Client: Which surface of the target does this minibinder cover?

Consultant: The target is a dynein light chain from a flowering plant (Mesangiospermae). The 63-residue binder lays its sheet across one target helix and pairs an edge strand with a neighbouring target strand. All structures and outcomes here are computed predictions, untested by experiment.

Client: Here is the target sequence: MPMHSSSSSSTLSRRQRPKSNDNGKSMSIEEEVKLAALAISLNVRLRSADMPFTMQEHALRYTRTLLLHPSPHRPNPTLLARFLKKEFDSVYGPAWHCVVGKSFGSFVTHSPGGFVYFSLESLSFLLFKTEVQLIKESVPTPAAR

And the starting binder, our first template: MIRVKPVPLNLKIPLQPVIEDGNKRTYAAMERLDGKLYVTQLTVYTDEETGKTYRDKRTYELE

Here is the predicted structure of the unmutated complex.
């Protein structure tokens, strides 16, 4: 089995400035520490996120509850994706999309603040938001009054 | 509502991977000591241009 060799163990610190991201929604130190503690407690690995801390916490905790079922009654990946998507549509508004599986590649366009990718047990969860448009024909404008 | 504060403790428990986000990896462990809860984070950054890694390790008290 090919093993990735250990990377260099340099201890050089490049603390010039951990610049906050240009989107202006970086998490605070307190939120980052809490997120790490949560990931340990739930045995989750966060792979990538552009999402407020509380929404990430919601996704992780809700997914853990879905997986509390004993093994033959645990929802399959498609049902897990449907539950997570529906929970997020209900709480945060449409349109959320969710992919669940053991191994997949992905590349998606998402609304700012609406993306999280994490692993729990042997499954990976991709959850992201896109914008909903009222289209097709001109819709009545509600601002007339 | 819970705040965290950095502390100069050196916890001995093993760290586990918790966050992998681009060129940033975070490993952490959590331990209760004397009724207080502590989290140690090791964050490893890889500079994509040079390939060098940089490390920052801190322990925080929660609550």
């Amino acid at each position: 089995m090919p093993m990735h060799s250990s990377s260099s163990s340099s201890t050089l610190s490049r603390r010039q400035r951990p610049k906050s991201n240009d989107n202006g929604k970086s998490m605070s130190i307190e939120e980052e520490v809490k997120l790490a503690a949560l990931a340990i407690s739930l045995n989750v690995r966060l792979r990538s996120a552009d999402m407020p801390f509380t929404m990430q916490e919601h996704a992780l905790r809700y997914t853990r509850t879905l997986l509390l079922h004993p093994s033959p009654h645990r929802p399959n990946p498609t049902l897990l994706a449907r539950f997570l998507k529906k929970e997020f549509d209900s709480v945060y508004g449409p349109a959320w999309h969710c992919v669940v599986g053991k191994s997949f590649g992905s590349f998606v366009t998402h609304s700012p603040g609406g993306f999280v990718y994490f692993s729990l047990e042997s499954l990976s969860f991709l959850l992201f938001k896109t914008e909903v448009q009222l289209i097709k024909e001109s819709v009545p404008t509600p601002a007339a009054r | 509502m819970i705040r965290v504060k950095p502390v100069p403790l050196n916890l001995k428990i093993p760290l586990q991977p918790v966050i992998e986000d681009g060129n940033k990896r975070t490993y952490a462990a959590m331990e209760r000591l004397d009724g207080k809860l502590y989290v140690t984070q090791l964050t490893v950054y890889t500079d994509e241009e040079t390939g060098k890694t940089y490390r920052d390790k801190r322990t925080y008290e929660l609550e």

What does D56Q, in the binder's fifth strand, do in the first round?

Consultant: It is predicted to be harmless, with no gain, so the template stays. Asp56 forms a salt bridge with target Arg15, while neutral glutamine finds no lasting partner. That charge pair apparently contributes little.

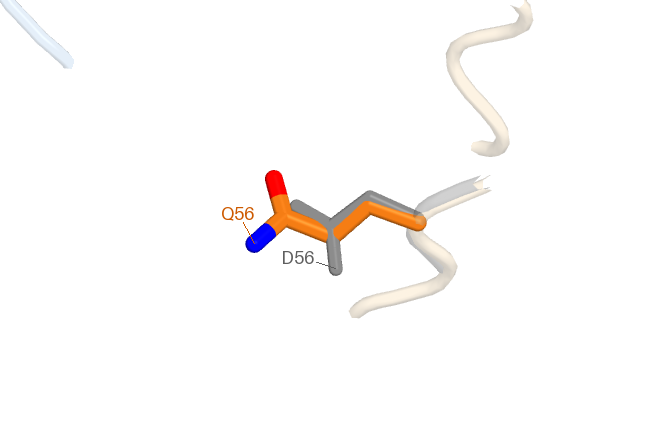
D56Q, with the old side chain gray and the new one orange; target residues, blue in close-ups, are too distant to appear here. Only one of the repeated predictions is pictured each time, with dashes for its possible hydrogen bonds; the description keeps to bonds found in a majority of the models.

Client: What about V18F, in the second strand?

Consultant: The modelled interaction gets weaker, and valine stays. Val18 rests against target Ala36, Ala39 and Ile40 and makes a backbone hydrogen bond with Leu46. Phenylalanine keeps that bond and reaches target Leu35, but leaves Ile40. The pose shifts, and binder Glu20 swaps its backbone partner from target Leu46 to Arg47 while losing its salt bridge to Arg47. The ring probably needs more room than this strand pairing allows.

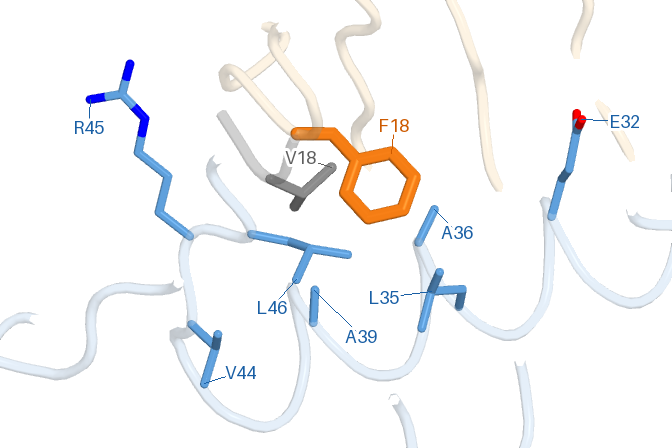
V18F among target residues including Leu35, Ala36, Ala39 and Leu46.

Client: And Q41M, in the fourth strand?

Consultant: The predicted effect is positive, and Met41 enters the template. Glutamine lies against target Val33 and Ala36. Methionine keeps both and adds Glu32, while binder Leu62 gains contact with Val33. A flexible, nonpolar chain plausibly suits this hydrophobic face of the helix.

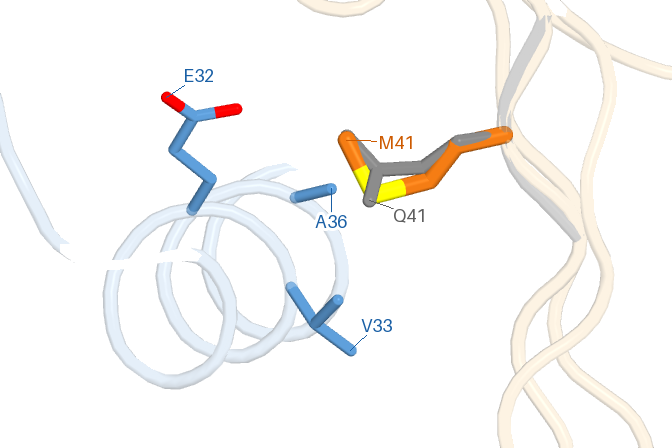
Q41M beside target Glu32, Val33 and Ala36.

Client: How do the loop mutations L9I and N10Y fare together with M41F?

Consultant: They are predicted to be very harmful, and none is kept. Binder Leu9 and Asn10 have no stable target contact beforehand, whereas Met41 sits on the helix. The mutant cannot be placed reliably, so there are no new contacts to interpret. A rigid ring at 41 is a reasonable suspect, but this round cannot separate the three mutations.

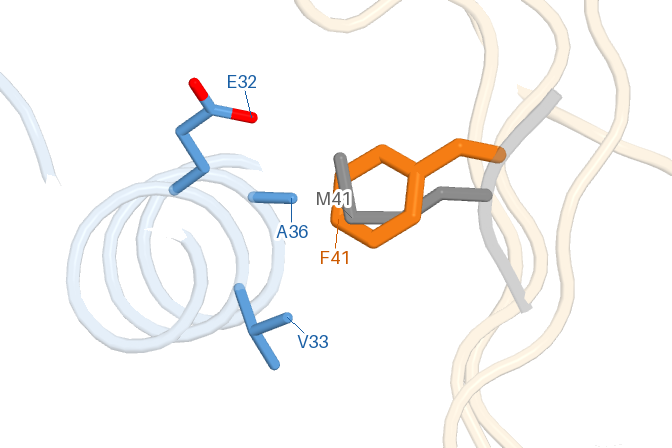
M41F with target Glu32, Val33 and Ala36.

Client: What happens with I2M, T26I and Y45I?

Consultant: The modelled interaction gets stronger, and all three are carried forward. In the third strand, Ile26 reaches target Glu32, where threonine has no regular contact. In the opening loop, Ile2 leans on target Lys34, while Met2 only grazes Glu30. Position 45, in the fourth strand, has no persistent partner either way. Binder Gln16 and Leu62 lose their packing against the helix. Isoleucine covering the carbon stem of Glu32 may explain the gain, but the credit belongs to the group.

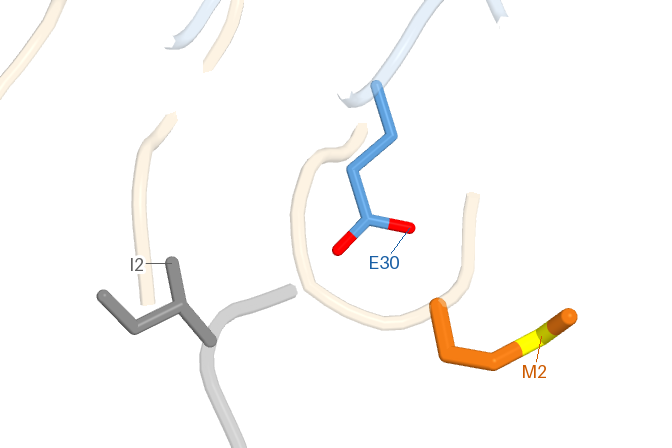
I2M near target Glu30.

Client: Does T46I, in the fourth strand, change anything?

Consultant: The predicted effect is neutral, and Thr46 remains. Neither side chain engages the target, so the extra hydrophobic surface presumably has nothing to cover.

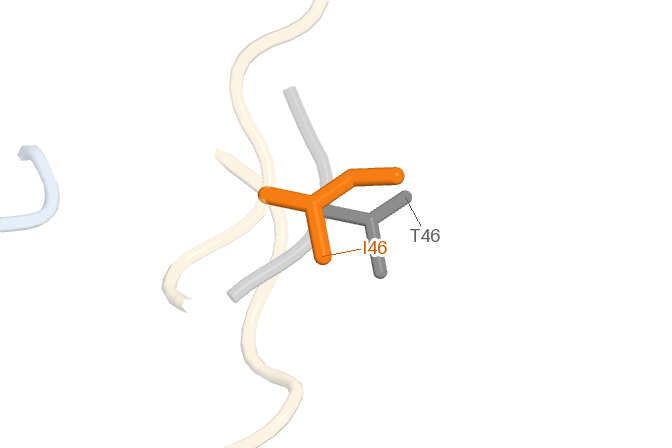
T46I, with no target residue near enough to draw.

Client: R3E reverses a charge in the opening loop. What follows?

Consultant: The modelled interaction is about unchanged, so the template keeps Arg3. Here arginine only brushes target Glu30 and Lys34, and glutamate just skims Lys34. Such glancing contacts seem too slight for the charge to matter.

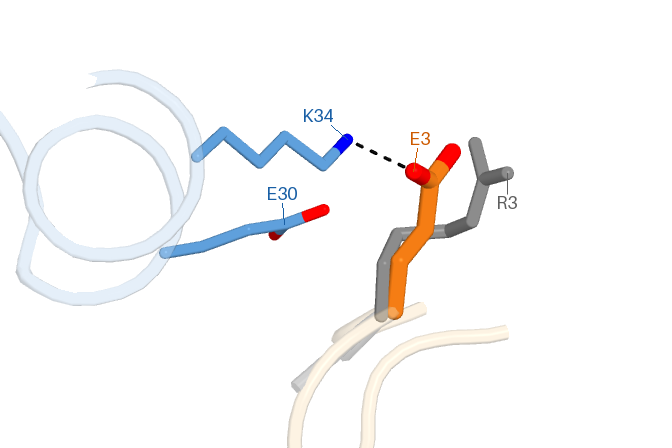
R3E near target Glu30 and Lys34.

Client: What does M41Y do on its own?

Consultant: Its predicted effect is strongly negative, and Met41 stays. Tyrosine touches the same target residues, Glu32, Val33 and Ala36, and even adds a hydrogen bond to Glu32. However, binder Ile26 loses its contact with Glu32. The bulky ring may crowd the space between sheet and helix, at a cost the hydrogen bond cannot repay.

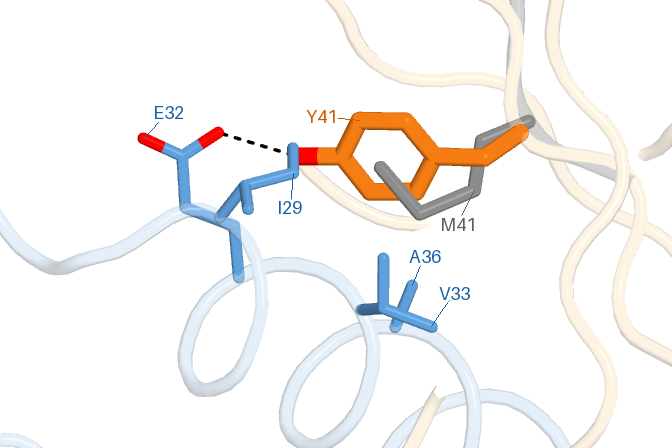
M41Y with target Ile29, Glu32, Val33 and Ala36.

Client: And M41Q, which restores the starting residue?

Consultant: It is predicted to be harmless, though with no gain the template retains methionine. Glutamine trades methionine's packing for a hydrogen bond to target Glu32. Along the second strand, binder Ile19 and Glu20 gain contacts while Pro17 and Val18 lose some. Methionine's earlier advantage therefore seems to depend on its surroundings, which now include Ile26, but the contacts do not settle why.

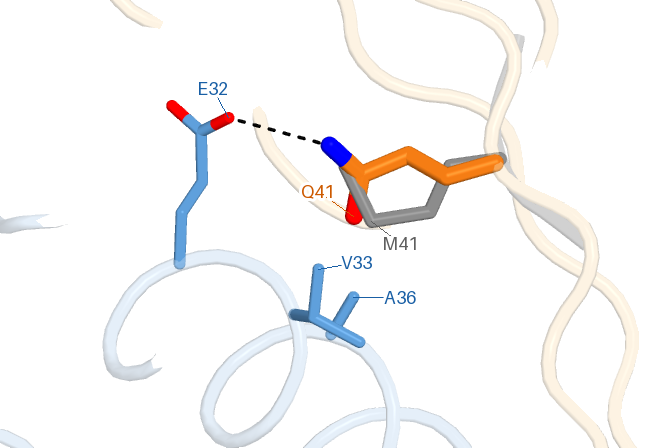
M41Q beside target Glu32, Val33 and Ala36.

Client: What comes of D21N, in the second strand?

Consultant: This mutation is predicted to be helpful and joins the template. Asp21 touches and hydrogen-bonds to target Ser48. Asparagine nestles among target Asp22, Ser48 and Ala49, bonding to the backbone of Ala49. The pose shifts, bringing binder Ile19 against target Ala36, Glu20 against Arg47, and Ile45 against Pro18. The amide can donate a hydrogen bond and carries no charge to repel Asp22, which may explain the preference.

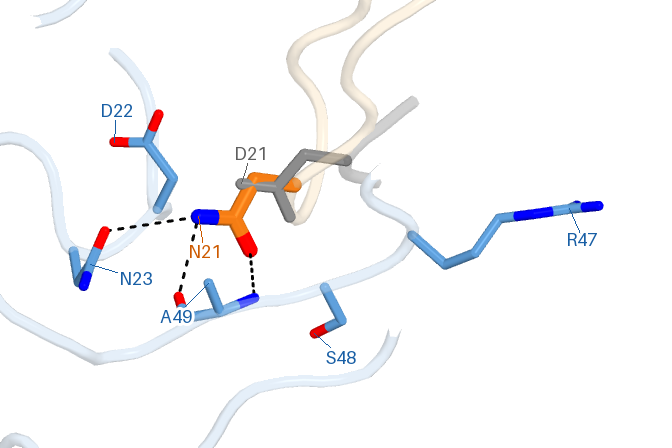
D21N with target Asp22, Asn23, Arg47, Ser48 and Ala49.

Client: How about V39D, in the fourth strand?

Consultant: It weakens the modelled interaction and is dropped. Val39 covers target Val33 and Ala37, while aspartate holds only Val33. Putting a charge against this nonpolar patch probably costs it water without supplying a partner.

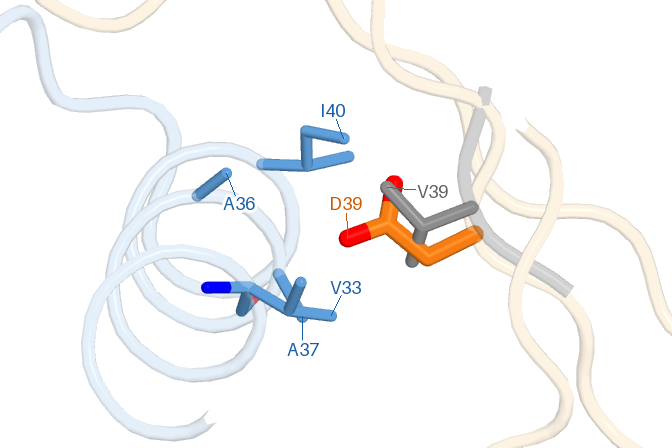
V39D facing target Val33, Ala36, Ala37 and Ile40.

Client: And V39F at the same position?

Consultant: That is predicted to be very harmful, so valine stays. Phenylalanine adds target Ala36 and Ile40 to valine's contacts, but the binder moves. Despite new contacts elsewhere, including hydrogen bonds to target Arg45 and Ser48, binder Val4 comes away from target Glu30 and Val33, and binder Pro17 from Arg45. The ring seems to lever the binder out of a better fit.

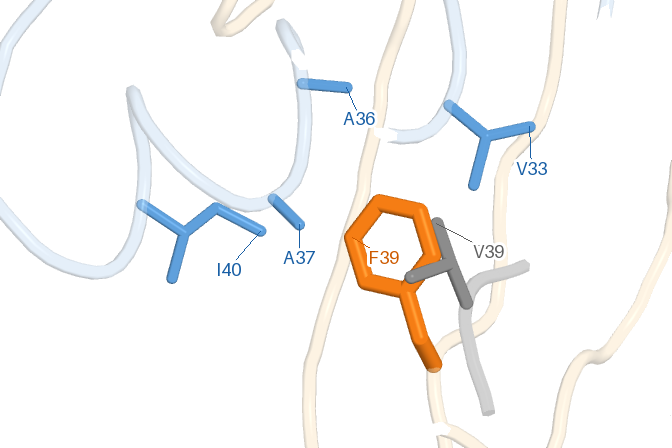
V39F facing target Val33, Ala36, Ala37 and Ile40.

Client: What does N21K do to the binder?

Consultant: The predicted effect is negative, and asparagine is retained. Lysine gives up the contacts with target Asp22 and Ser48 and the bond to Ala49, which it now scarcely reaches. As the pose shifts, binder Val18 loses target Ile40, and binder Ile45 loses Pro18. A positive charge might look attractive near Asp22, but the short amide apparently fits better.

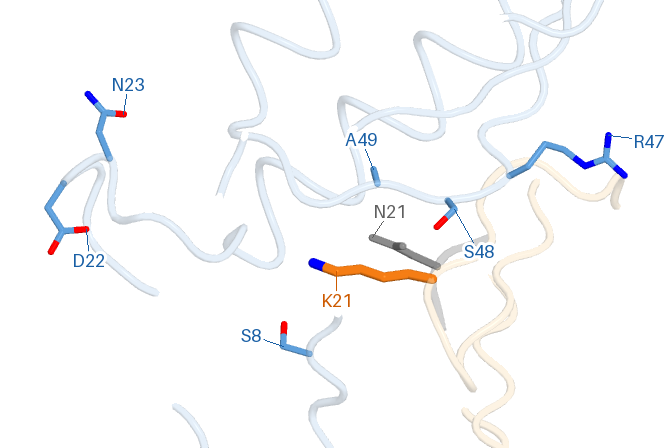
N21K with target residues including Asp22, Ser48 and Ala49.

Client: What about Q16R, in the second strand?

Consultant: The modelled interaction holds about level, and the template is unchanged. Gln16 lightly touches target Ile40, and arginine makes similarly faint contact with Ala39, Ile40 and Asn43. Binder Ala28 gains contact with Ile40 as Val18 loses it, possibly an even exchange.

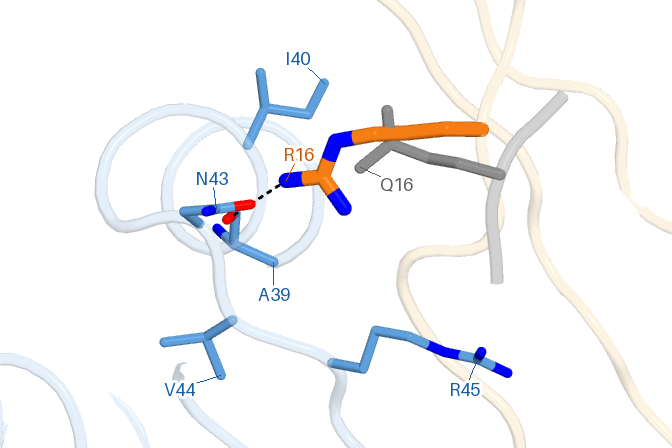
Q16R near target Ala39, Ile40, Asn43, Val44 and Arg45.

Client: And E48S, in a binder loop?

Consultant: It is predicted to be harmless but no improvement, so Glu48 stays. Glutamate hydrogen-bonds to the target's own Asn21, while the shorter serine has no lasting contact. This bond between loops is probably worth little, since water could replace it.

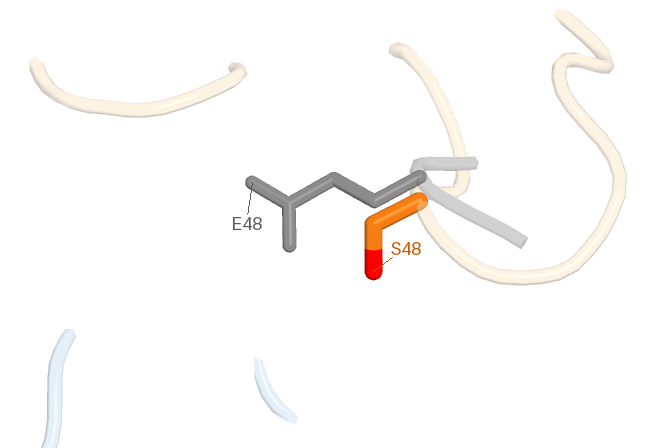
E48S, with no target residue close enough to show.

Client: How does a round combining M1L, V18Q and I19Y turn out?

Consultant: The modelled interaction gets much weaker, and all three are discarded. At the binder's tip, Leu1 loses methionine's faint touch on target Lys34. In the second strand, Gln18 keeps target Ile40 and the backbone bond to Leu46, but loses Ala36 and Ala39. Tyr19 exchanges isoleucine's packing against target Leu35, Ala36 and Leu46 for a hydrogen bond to Asp22. Binder Asn21 gains a bond to target Ser48, but binder Pro17 and Glu20 lose contacts, including the salt bridge to Arg45. Lost hydrophobic packing is the likely cause, though no single mutation is isolated.

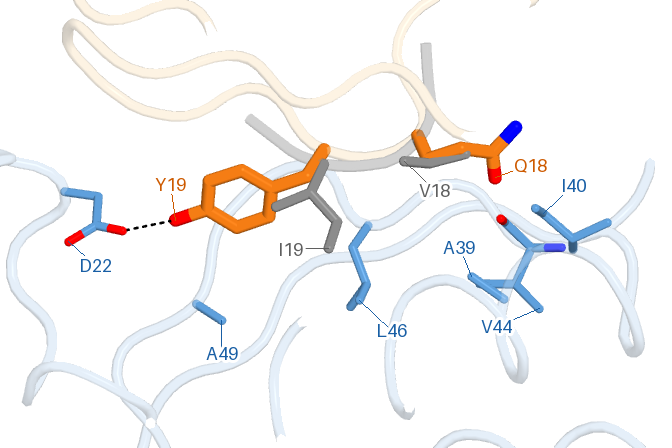
V18Q and I19Y with target Asp22, Ala39, Ile40, Val44, Leu46 and Ala49.

Client: Which design comes out best overall?

Consultant: The template carrying I2M, D21N, T26I, Q41M and Y45I. Its modelled interaction is much stronger than the starting design's, and its interface is predicted with confidence.

Its sequence is: MMRVKPVPLNLKIPLQPVIENGNKRIYAAMERLDGKLYVTMLTVITDEETGKTYRDKRTYELE

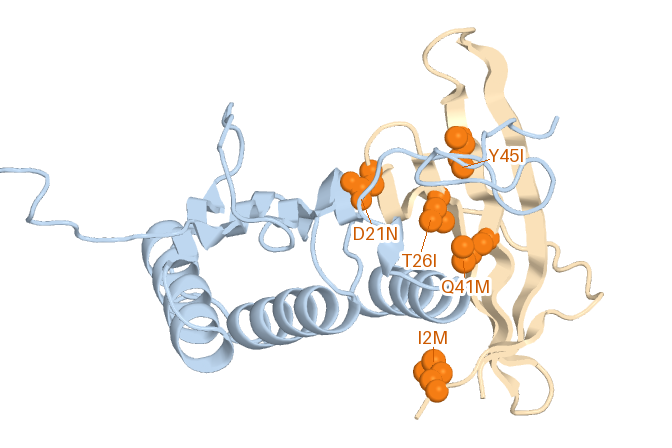
The whole final complex, with the target pale blue, the binder pale orange and side chains that differ from the start as orange spheres.

Client: So what does this target want from a binder?

Consultant: The predictions favor compact hydrophobic side chains against the helix, beside an undisturbed strand pairing. Binder Val18 and Ile19 cover target Leu35, Ala36, Ala39, Ile40 and Leu46, and binder Val39 covers Val33 and Ala37. Binder Val18 and Glu20 bond to the backbone of target Leu46, with Glu20 also forming salt bridges to Arg45 and Arg47.

At binder position 21, they favor asparagine over either charged residue tried. Position 41 suits a flexible, unbranched chain: methionine, or glutamine in the later template. Ile26 adds packing nearby, though its benefit is seen only within a group.

They count against aromatic rings at binder positions 18, 39 and 41, and against a negative charge at 39, while the mutations tried at 3, 16, 46, 48 and 56 matter little. At the centre of this interface, the predictions favor a side chain that fits over a larger one that touches more.